# Reading mutations in a minibinder against a DUF6966 protein

The target is a DUF6966 domain-containing protein from Micromonospora.

Target sequence: MKNNADRLHNLLLEVAYVLRIDEPRWSSSVAGLGRRLDEAGTDRHVRQRVVRDILGLYRHGMGGFQDVVLQRDGAVLPEQQQLDRLRSALFEESRRQLAGEPL

Starting minibinder, the first baseline: MSLKEEMEALHKEALEALKGVKDPEAKAALEFRINQVTRSFFLYSAAQEYSDDTSEENQAVVVERQRAYIQEAKEIIAEIKAAQ

The predicted pose of the binder on its target:
Amino acid sequence: MKNNADRLHNLLLEVAYVLRIDEPRWSSSVAGLGRRLDEAGTDRHVRQRVVRDILGLYRHGMGGFQDVVLQRDGAVLPEQQQLDRLRSALFEESRRQLAGEPL
Amino acid sequence: MSLKEEMEALHKEALEALKGVKDPEAKAALEFRINQVTRSFFLYSAAQEYSDDTSEENQAVVVERQRAYIQEAKEIIAEIKAAQ
């Protein structure tokens, strides 16, 4: 078992949790990736596909995952700073796991 | 000048223009918006390194979307200057 799998899965859970405050659809999408990662277990090819799909969240362009802002009554929620940090960490960890796992 | 260099320059221009915004609520909101657009641009750009699609058509789409972020940054800068 690899500590890298635990970290990526934990980041997905943390991002999904923060998103549920104001973005339940994005929260569900991210949680779904977490379930797929967990179901992949140690299957390297399935894991790599999930990691590539996580990176795909960042390829949507304007209005996509990277543009999500947590708001209530037009005001940005204090949890936005946490989302920004976790979203960047999720990208970095996904990139690291993809580069670090040989096929 | 690359698109990444252009966005870096726009971000710097926006931060300089924000110094002239007196209303602290407007200043904070505009600063948040320019920082968010800049962050989104760089994450979007970095993510393209992991795309399987190497076609010229996809490259054109990526550039078009990068330019959309750049255009949004320019619009935010115009709002900053109007708020000065």

All structures and outcomes here are computed rather than measured, with each effect judged by comparing predicted interfaces.

## 1. S40N

Binder Ser40, on helix 2, hydrogen-bonds to target Asp67 and the backbone of Gln66. Is S40N predicted to impair binding?

Yes, severely. No reliable bound arrangement emerges. The small hydroxyl probably fits a tight polar site where the larger amide cannot substitute.

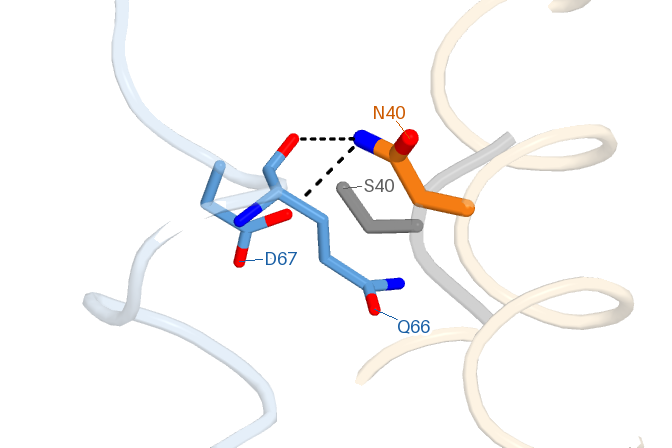
S40N beside target Gln66 and Asp67, with the old side chain gray, the new one orange and target residues blue. Dashes in these pictures mark polar contacts in a single prediction; the text follows the consensus of the predictions, so the two can differ.

## 2. S51W

Binder Ser51, in the loop after helix 2, rests against target Arg59. What is the expected binding outcome of S51W?

Probably greatly diminished binding. The binder cannot be placed with confidence, perhaps because an indole is too bulky beside that arginine.

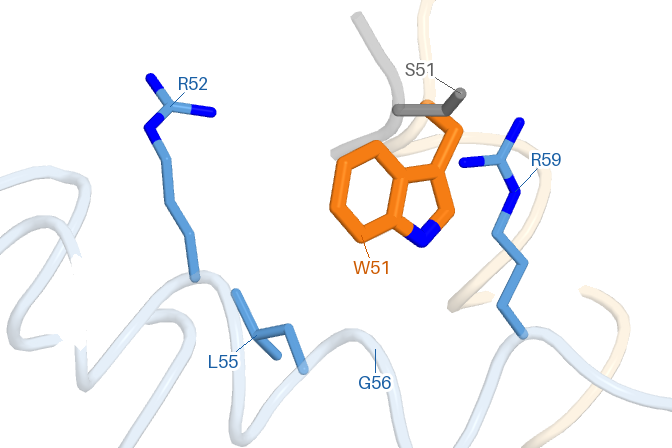
S51W with target Arg52, Leu55, Gly56 and Arg59.

## 3. Y44S

Binder Tyr44, on helix 2, lies against target Arg59 and Gly61. Would Y44S make a stronger or a weaker candidate?

Neither; predicted binding is about equivalent. Ser44 hydrogen-bonds to the backbone of target Tyr58, and binder Arg65 now meets target Gly61. These contacts may offset the lost ring. The baseline keeps Tyr44.

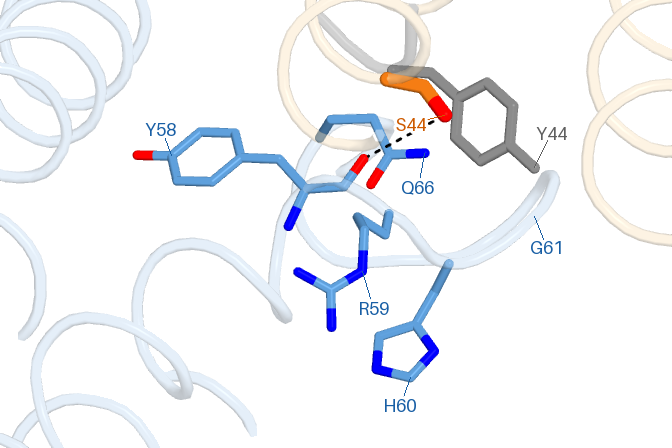
Y44S with target Tyr58, Arg59, Gly61 and Gln66.

## 4. Y50E

Binder Tyr50, at the end of helix 2, nestles among target Leu55, Phe91, Arg95 and Leu98, while its backbone hydrogen-bonds to target Arg52. Does Y50E impair predicted binding?

Yes, it does. Glu50 touches target Arg95 and forms a salt bridge with it, but loses the other partners. A charge pair apparently cannot replace a ring covering this largely hydrophobic patch.

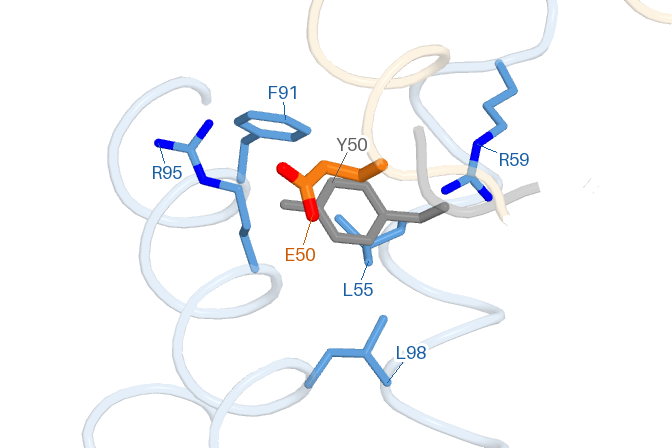
Y50E with target Leu55, Phe91, Arg95 and Leu98.

## 5. Y44W

Y44W enlarges the binder ring that contacts target Arg59 and Gly61. What outcome should we expect?

Binding is predicted to fall sharply, and no trustworthy complex results. Since serine is tolerated here, the likely problem is excess rigid bulk against the target loop.

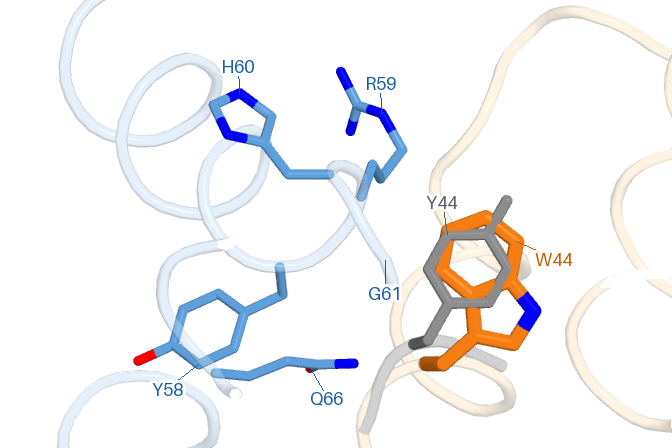
Y44W with target Tyr58, Arg59, His60 and Gly61.

## 6. F32E

Binder Phe32, on helix 2, presses against target Val69, Val76 and Gln80. Would the F32E variant be a stronger or a weaker candidate?

Much weaker, by prediction, with no dependable placement on the target. The valines offer a nonpolar surface that suits a phenyl ring, and burying a carboxylate there is probably costly.

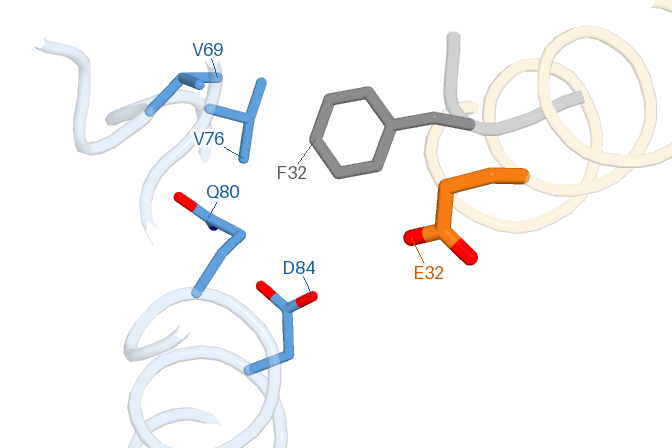
F32E with target Val69, Val76, Gln80 and Asp84.

## 7. A47W

Binder Ala47, on helix 2, touches target Tyr58. Is A47W expected to impair binding?

Yes, predicted binding is badly impaired, and the bound geometry becomes uncertain. The helix likely sits close enough to the target to admit a methyl group but exclude an indole.

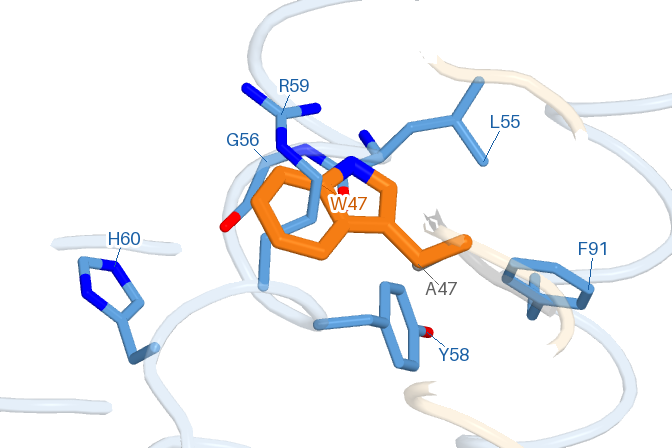
A47W overlaid on the baseline pose, with target Leu55, Tyr58, Arg59 and Phe91.

## 8. Y69E

Binder Tyr69, on helix 3, lies against target Gly61, Met62 and Asp67. It hydrogen-bonds to the backbone of the first two, and to target Gln66 and Asp67. What is the expected outcome of Y69E?

Probably a large loss of predicted binding, with no convincing complex. Glutamate lacks the ring's surface and the hydroxyl's ability to donate a hydrogen bond, and it may repel target Asp67.

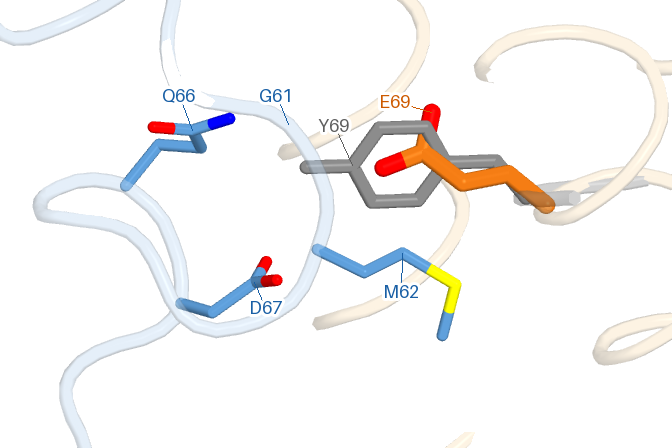
Y69E overlaid on the baseline pose, with target Gly61, Met62, Gln66 and Asp67.

## 9. S40T

S40T adds a methyl group while keeping the hydroxyl of binder Ser40, which bonds to target Gln66 and Asp67. Would this candidate be stronger or weaker?

Weaker, the prediction suggests. Thr40 touches target Gln66 but loses serine's hydrogen bonds. Binder Tyr69 also loses its bond to Gln66, and binder Glu72 leaves target Met62. Even a small branch seems to disturb this polar network.

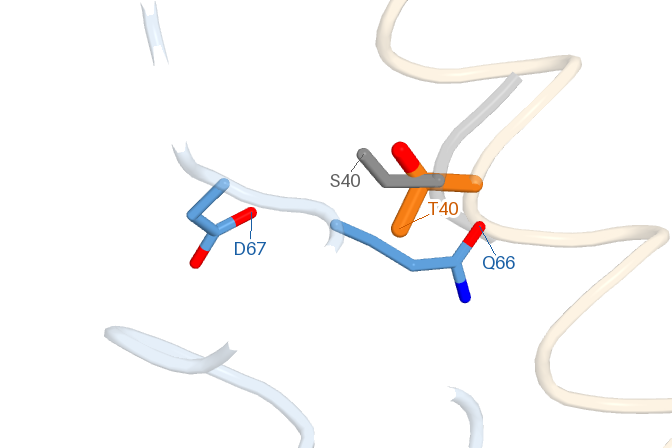
S40T with target Gln66 and Asp67.

## 10. S40H

S40H puts an imidazole where binder Ser40 meets target Gln66 and Asp67. Does it impair modelled binding?

Yes, heavily, leaving the binder's position unresolved. Asparagine, threonine and histidine can all form hydrogen bonds, so their shared setback points to size and geometry as the constraint.

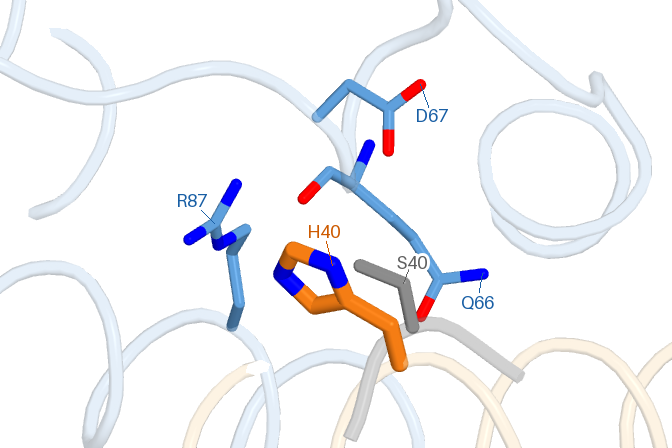
S40H with target Gln66, Asp67 and Arg87.

## 11. A47I

A47I swaps the binder methyl group facing target Tyr58 for a branched hydrophobic chain. What is the expected effect on binding?

Probably diminished binding. The modelled binder adopts a different pose, with Ile47 against target Val69. This suggests that the original site cannot accommodate the branch.

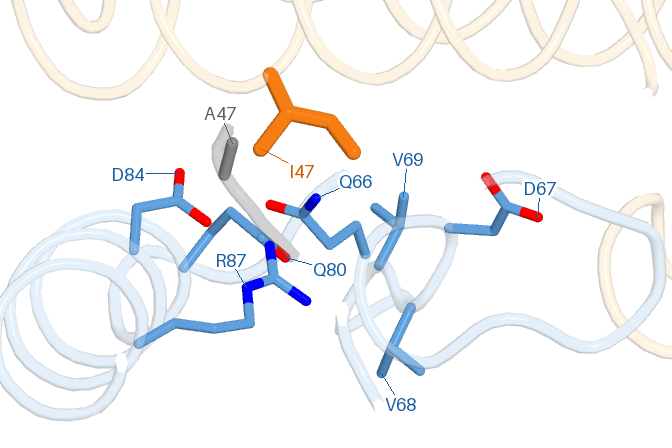
A47I with the baseline binder overlaid on the variant's pose, near target Gln66, Asp67, Val69 and Gln80.

## 12. Y44E

Y44E replaces the binder ring on target Arg59 and Gly61 with a flexible acid. Would the variant be a stronger or a weaker candidate?

Neither; it seems equivalent in the prediction. Glu44 contacts target Tyr58 and Arg59 and hydrogen-bonds to Gln66 and the Gly61 backbone. The backbone of binder Ala47 also bonds to target Arg59. Polar contacts seem to compensate for the ring, and the baseline stands.

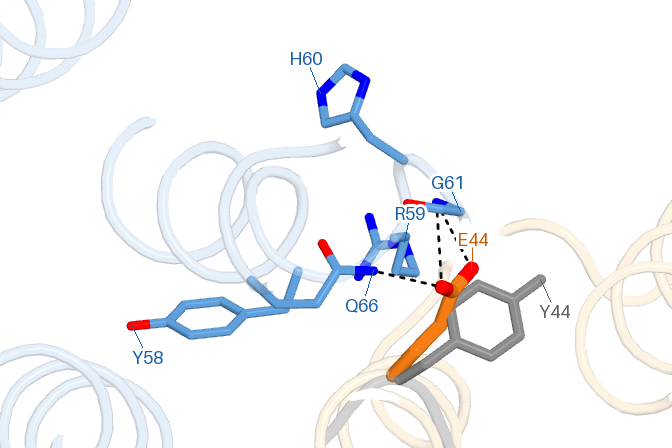
Y44E with target Tyr58, Arg59, Gly61 and Gln66.

## 13. D52E

Binder Asp52, in the loop after helix 2, forms a salt bridge with target Arg52. Does D52E impair predicted binding?

No, it improves it. Glu52 keeps that bridge, lies along target Arg52 and pairs with target Arg49 too. The extra methylene probably gives the charge better reach. D52E joins the baseline.

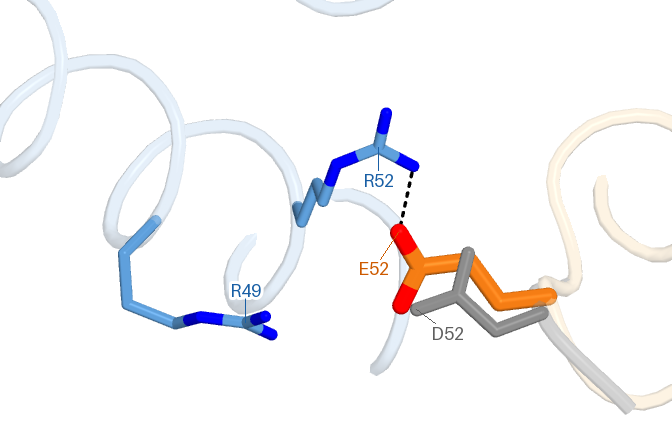
D52E with target Arg49 and Arg52.

## 14. R65Q

In this baseline, binder Arg65 on helix 3 contacts target Gly61. What is the expected binding outcome of R65Q?

Probably improved binding. Gln65 retains the contact and hydrogen-bonds to the backbone of target Met62. The bond need not be the cause, since shedding a long, positive side chain near the loop bearing target Arg59 may itself help. R65Q is carried forward with D52E.

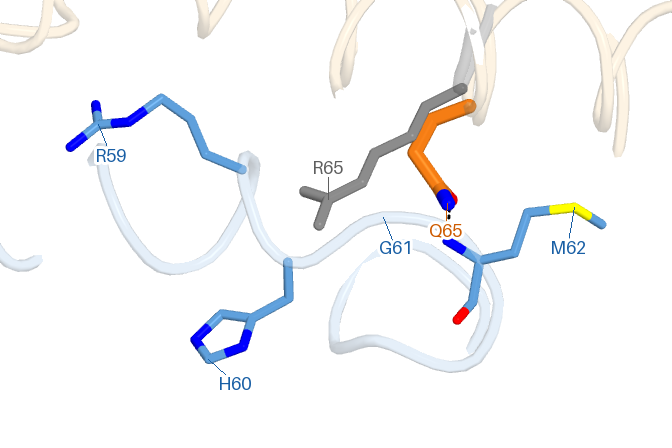
R65Q with target Arg59, His60, Gly61 and Met62.

## 15. A46K

Binder Ala46, on helix 2, sits against target Phe91. Would A46K give a stronger or a weaker candidate?

Far weaker, as computed, and without a credible docking arrangement. Lysine may crowd the ring while bringing positive charge near target Arg95. This variant cannot separate size from charge.

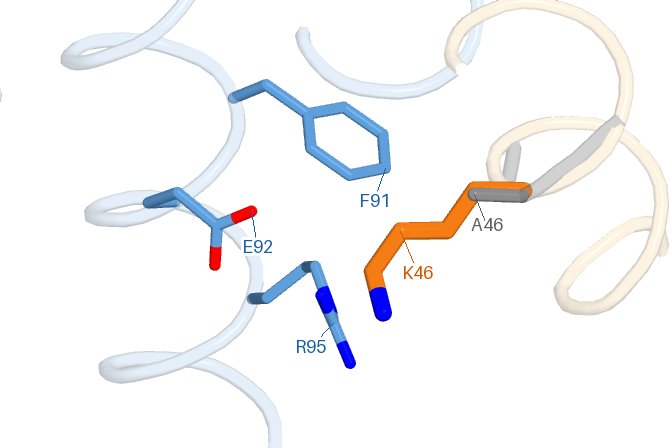
A46K overlaid on the baseline pose, with target Phe91, Glu92 and Arg95.

## 16. E72K

Binder Glu72, on helix 3, leans on target Met62. Is the charge reversal E72K predicted to impair binding?

No, predicted binding improves. Lys72 only grazes target Met62, while binder Ser40 settles against target Gln66. These contacts do not clearly explain the gain. E72K joins D52E+R65Q in the baseline.

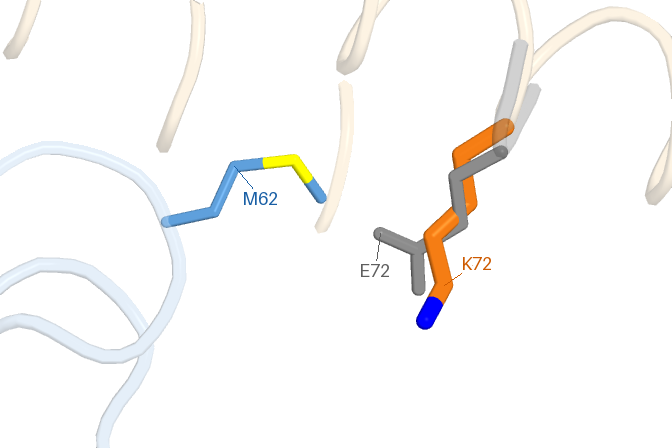
E72K with target Met62.

## 17. S51D

S51D places an acid where binder Ser51 touches target Arg59. What is the expected effect on binding?

Probably little change. Asp51 keeps the contact and adds a salt bridge to Arg59, but binder Ala47 loses the contact it has with that arginine in this baseline. Gain and loss may cancel, and Ser51 stays.

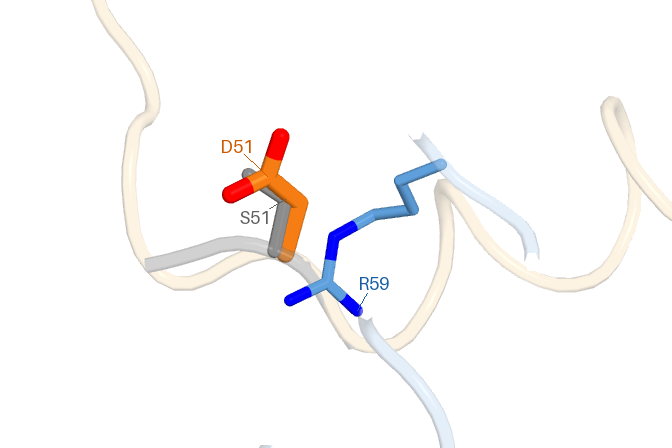
S51D with target Arg59.

## 18. A47D

Binder Ala47 now rests on target Tyr58 and Arg59. Would the A47D variant be a stronger or a weaker candidate?

Weaker, it seems from the prediction. Asp47 contacts target Tyr58 and Phe91 and forms a salt bridge with Arg59, which binder Gln48 no longer touches. Confining a charge beside aromatic rings probably costs more than the bridge returns.

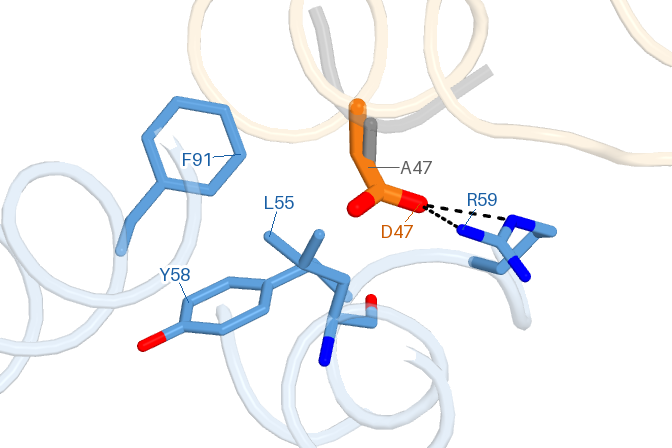
A47D with target Leu55, Tyr58, Arg59 and Phe91.

## 19. Q65I

Binder Gln65 touches target Gly61 and hydrogen-bonds to the Met62 backbone. Does Q65I impair predicted binding?

No; it is left about intact. Ile65 gives up the bond but fits against target Gly61 and Met62. Nonpolar contact seems to serve equally well, so the earlier gain may owe much to removing arginine. The baseline retains Gln65.

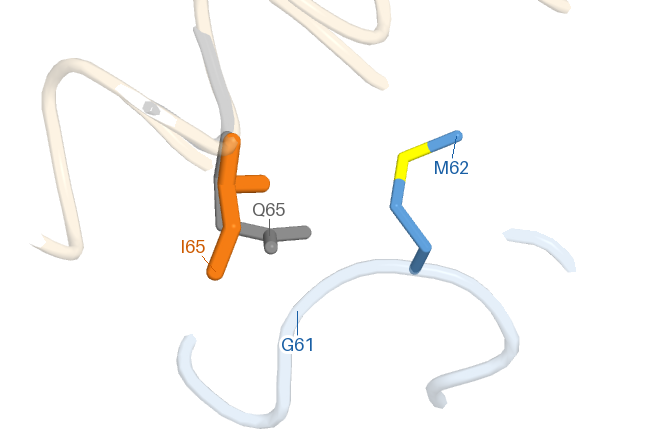
Q65I with target Gly61 and Met62.

## The best design and what the target favors

The best design is D52E+R65Q+E72K, which has a confidently modelled interface and is predicted to bind far better than the start.

Final sequence: MSLKEEMEALHKEALEALKGVKDPEAKAALEFRINQVTRSFFLYSAAQEYSEDTSEENQAVVVEQQRAYIQKAKEIIAEIKAAQ

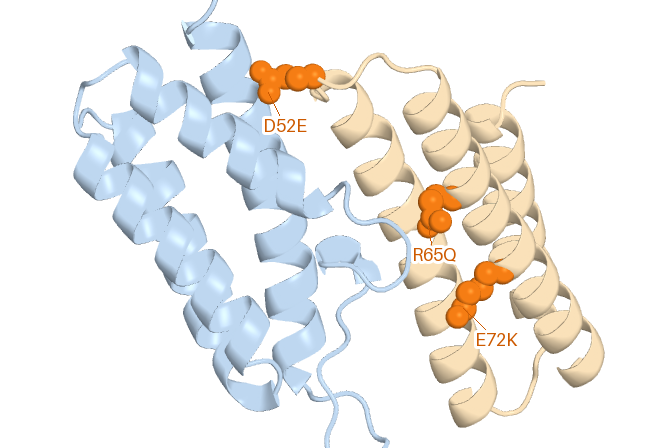
The final complex, with the target pale blue, the binder pale orange and the side chains changed by D52E+R65Q+E72K as orange spheres.

The predictions favor a binder whose helix 2 carries aromatic anchors: Phe32 on target Val69 and Val76, and Tyr50 on target Leu55, Arg95 and Leu98. Between them, they favor small side chains, with Ser40 bonding to target Gln66 and Asp67, Ala46 against target Phe91, and Ala47 against target Tyr58. Binder Arg39 pairs with target Asp84 and binder Leu43 meets target Tyr58 and Phe91, although no variant tests either. On helix 3, Tyr69 supplies both a ring and hydrogen bonds.

Elsewhere there is more freedom. Binder position 52 favors glutamate over aspartate, though in the final model it bridges only to target Arg49. Binder position 65 favors glutamine or isoleucine over arginine, and 72 favors lysine over glutamate for unclear reasons. Position 44 accepts tyrosine, serine or glutamate, and 51 accepts serine or aspartate.

The predictions argue against enlarging binder positions 40, 46 and 47, placing tryptophan at 44 or 51, or exchanging the rings at 32, 50 and 69 for glutamate. They also disfavor adding a salt bridge at the expense of a snug nonpolar fit.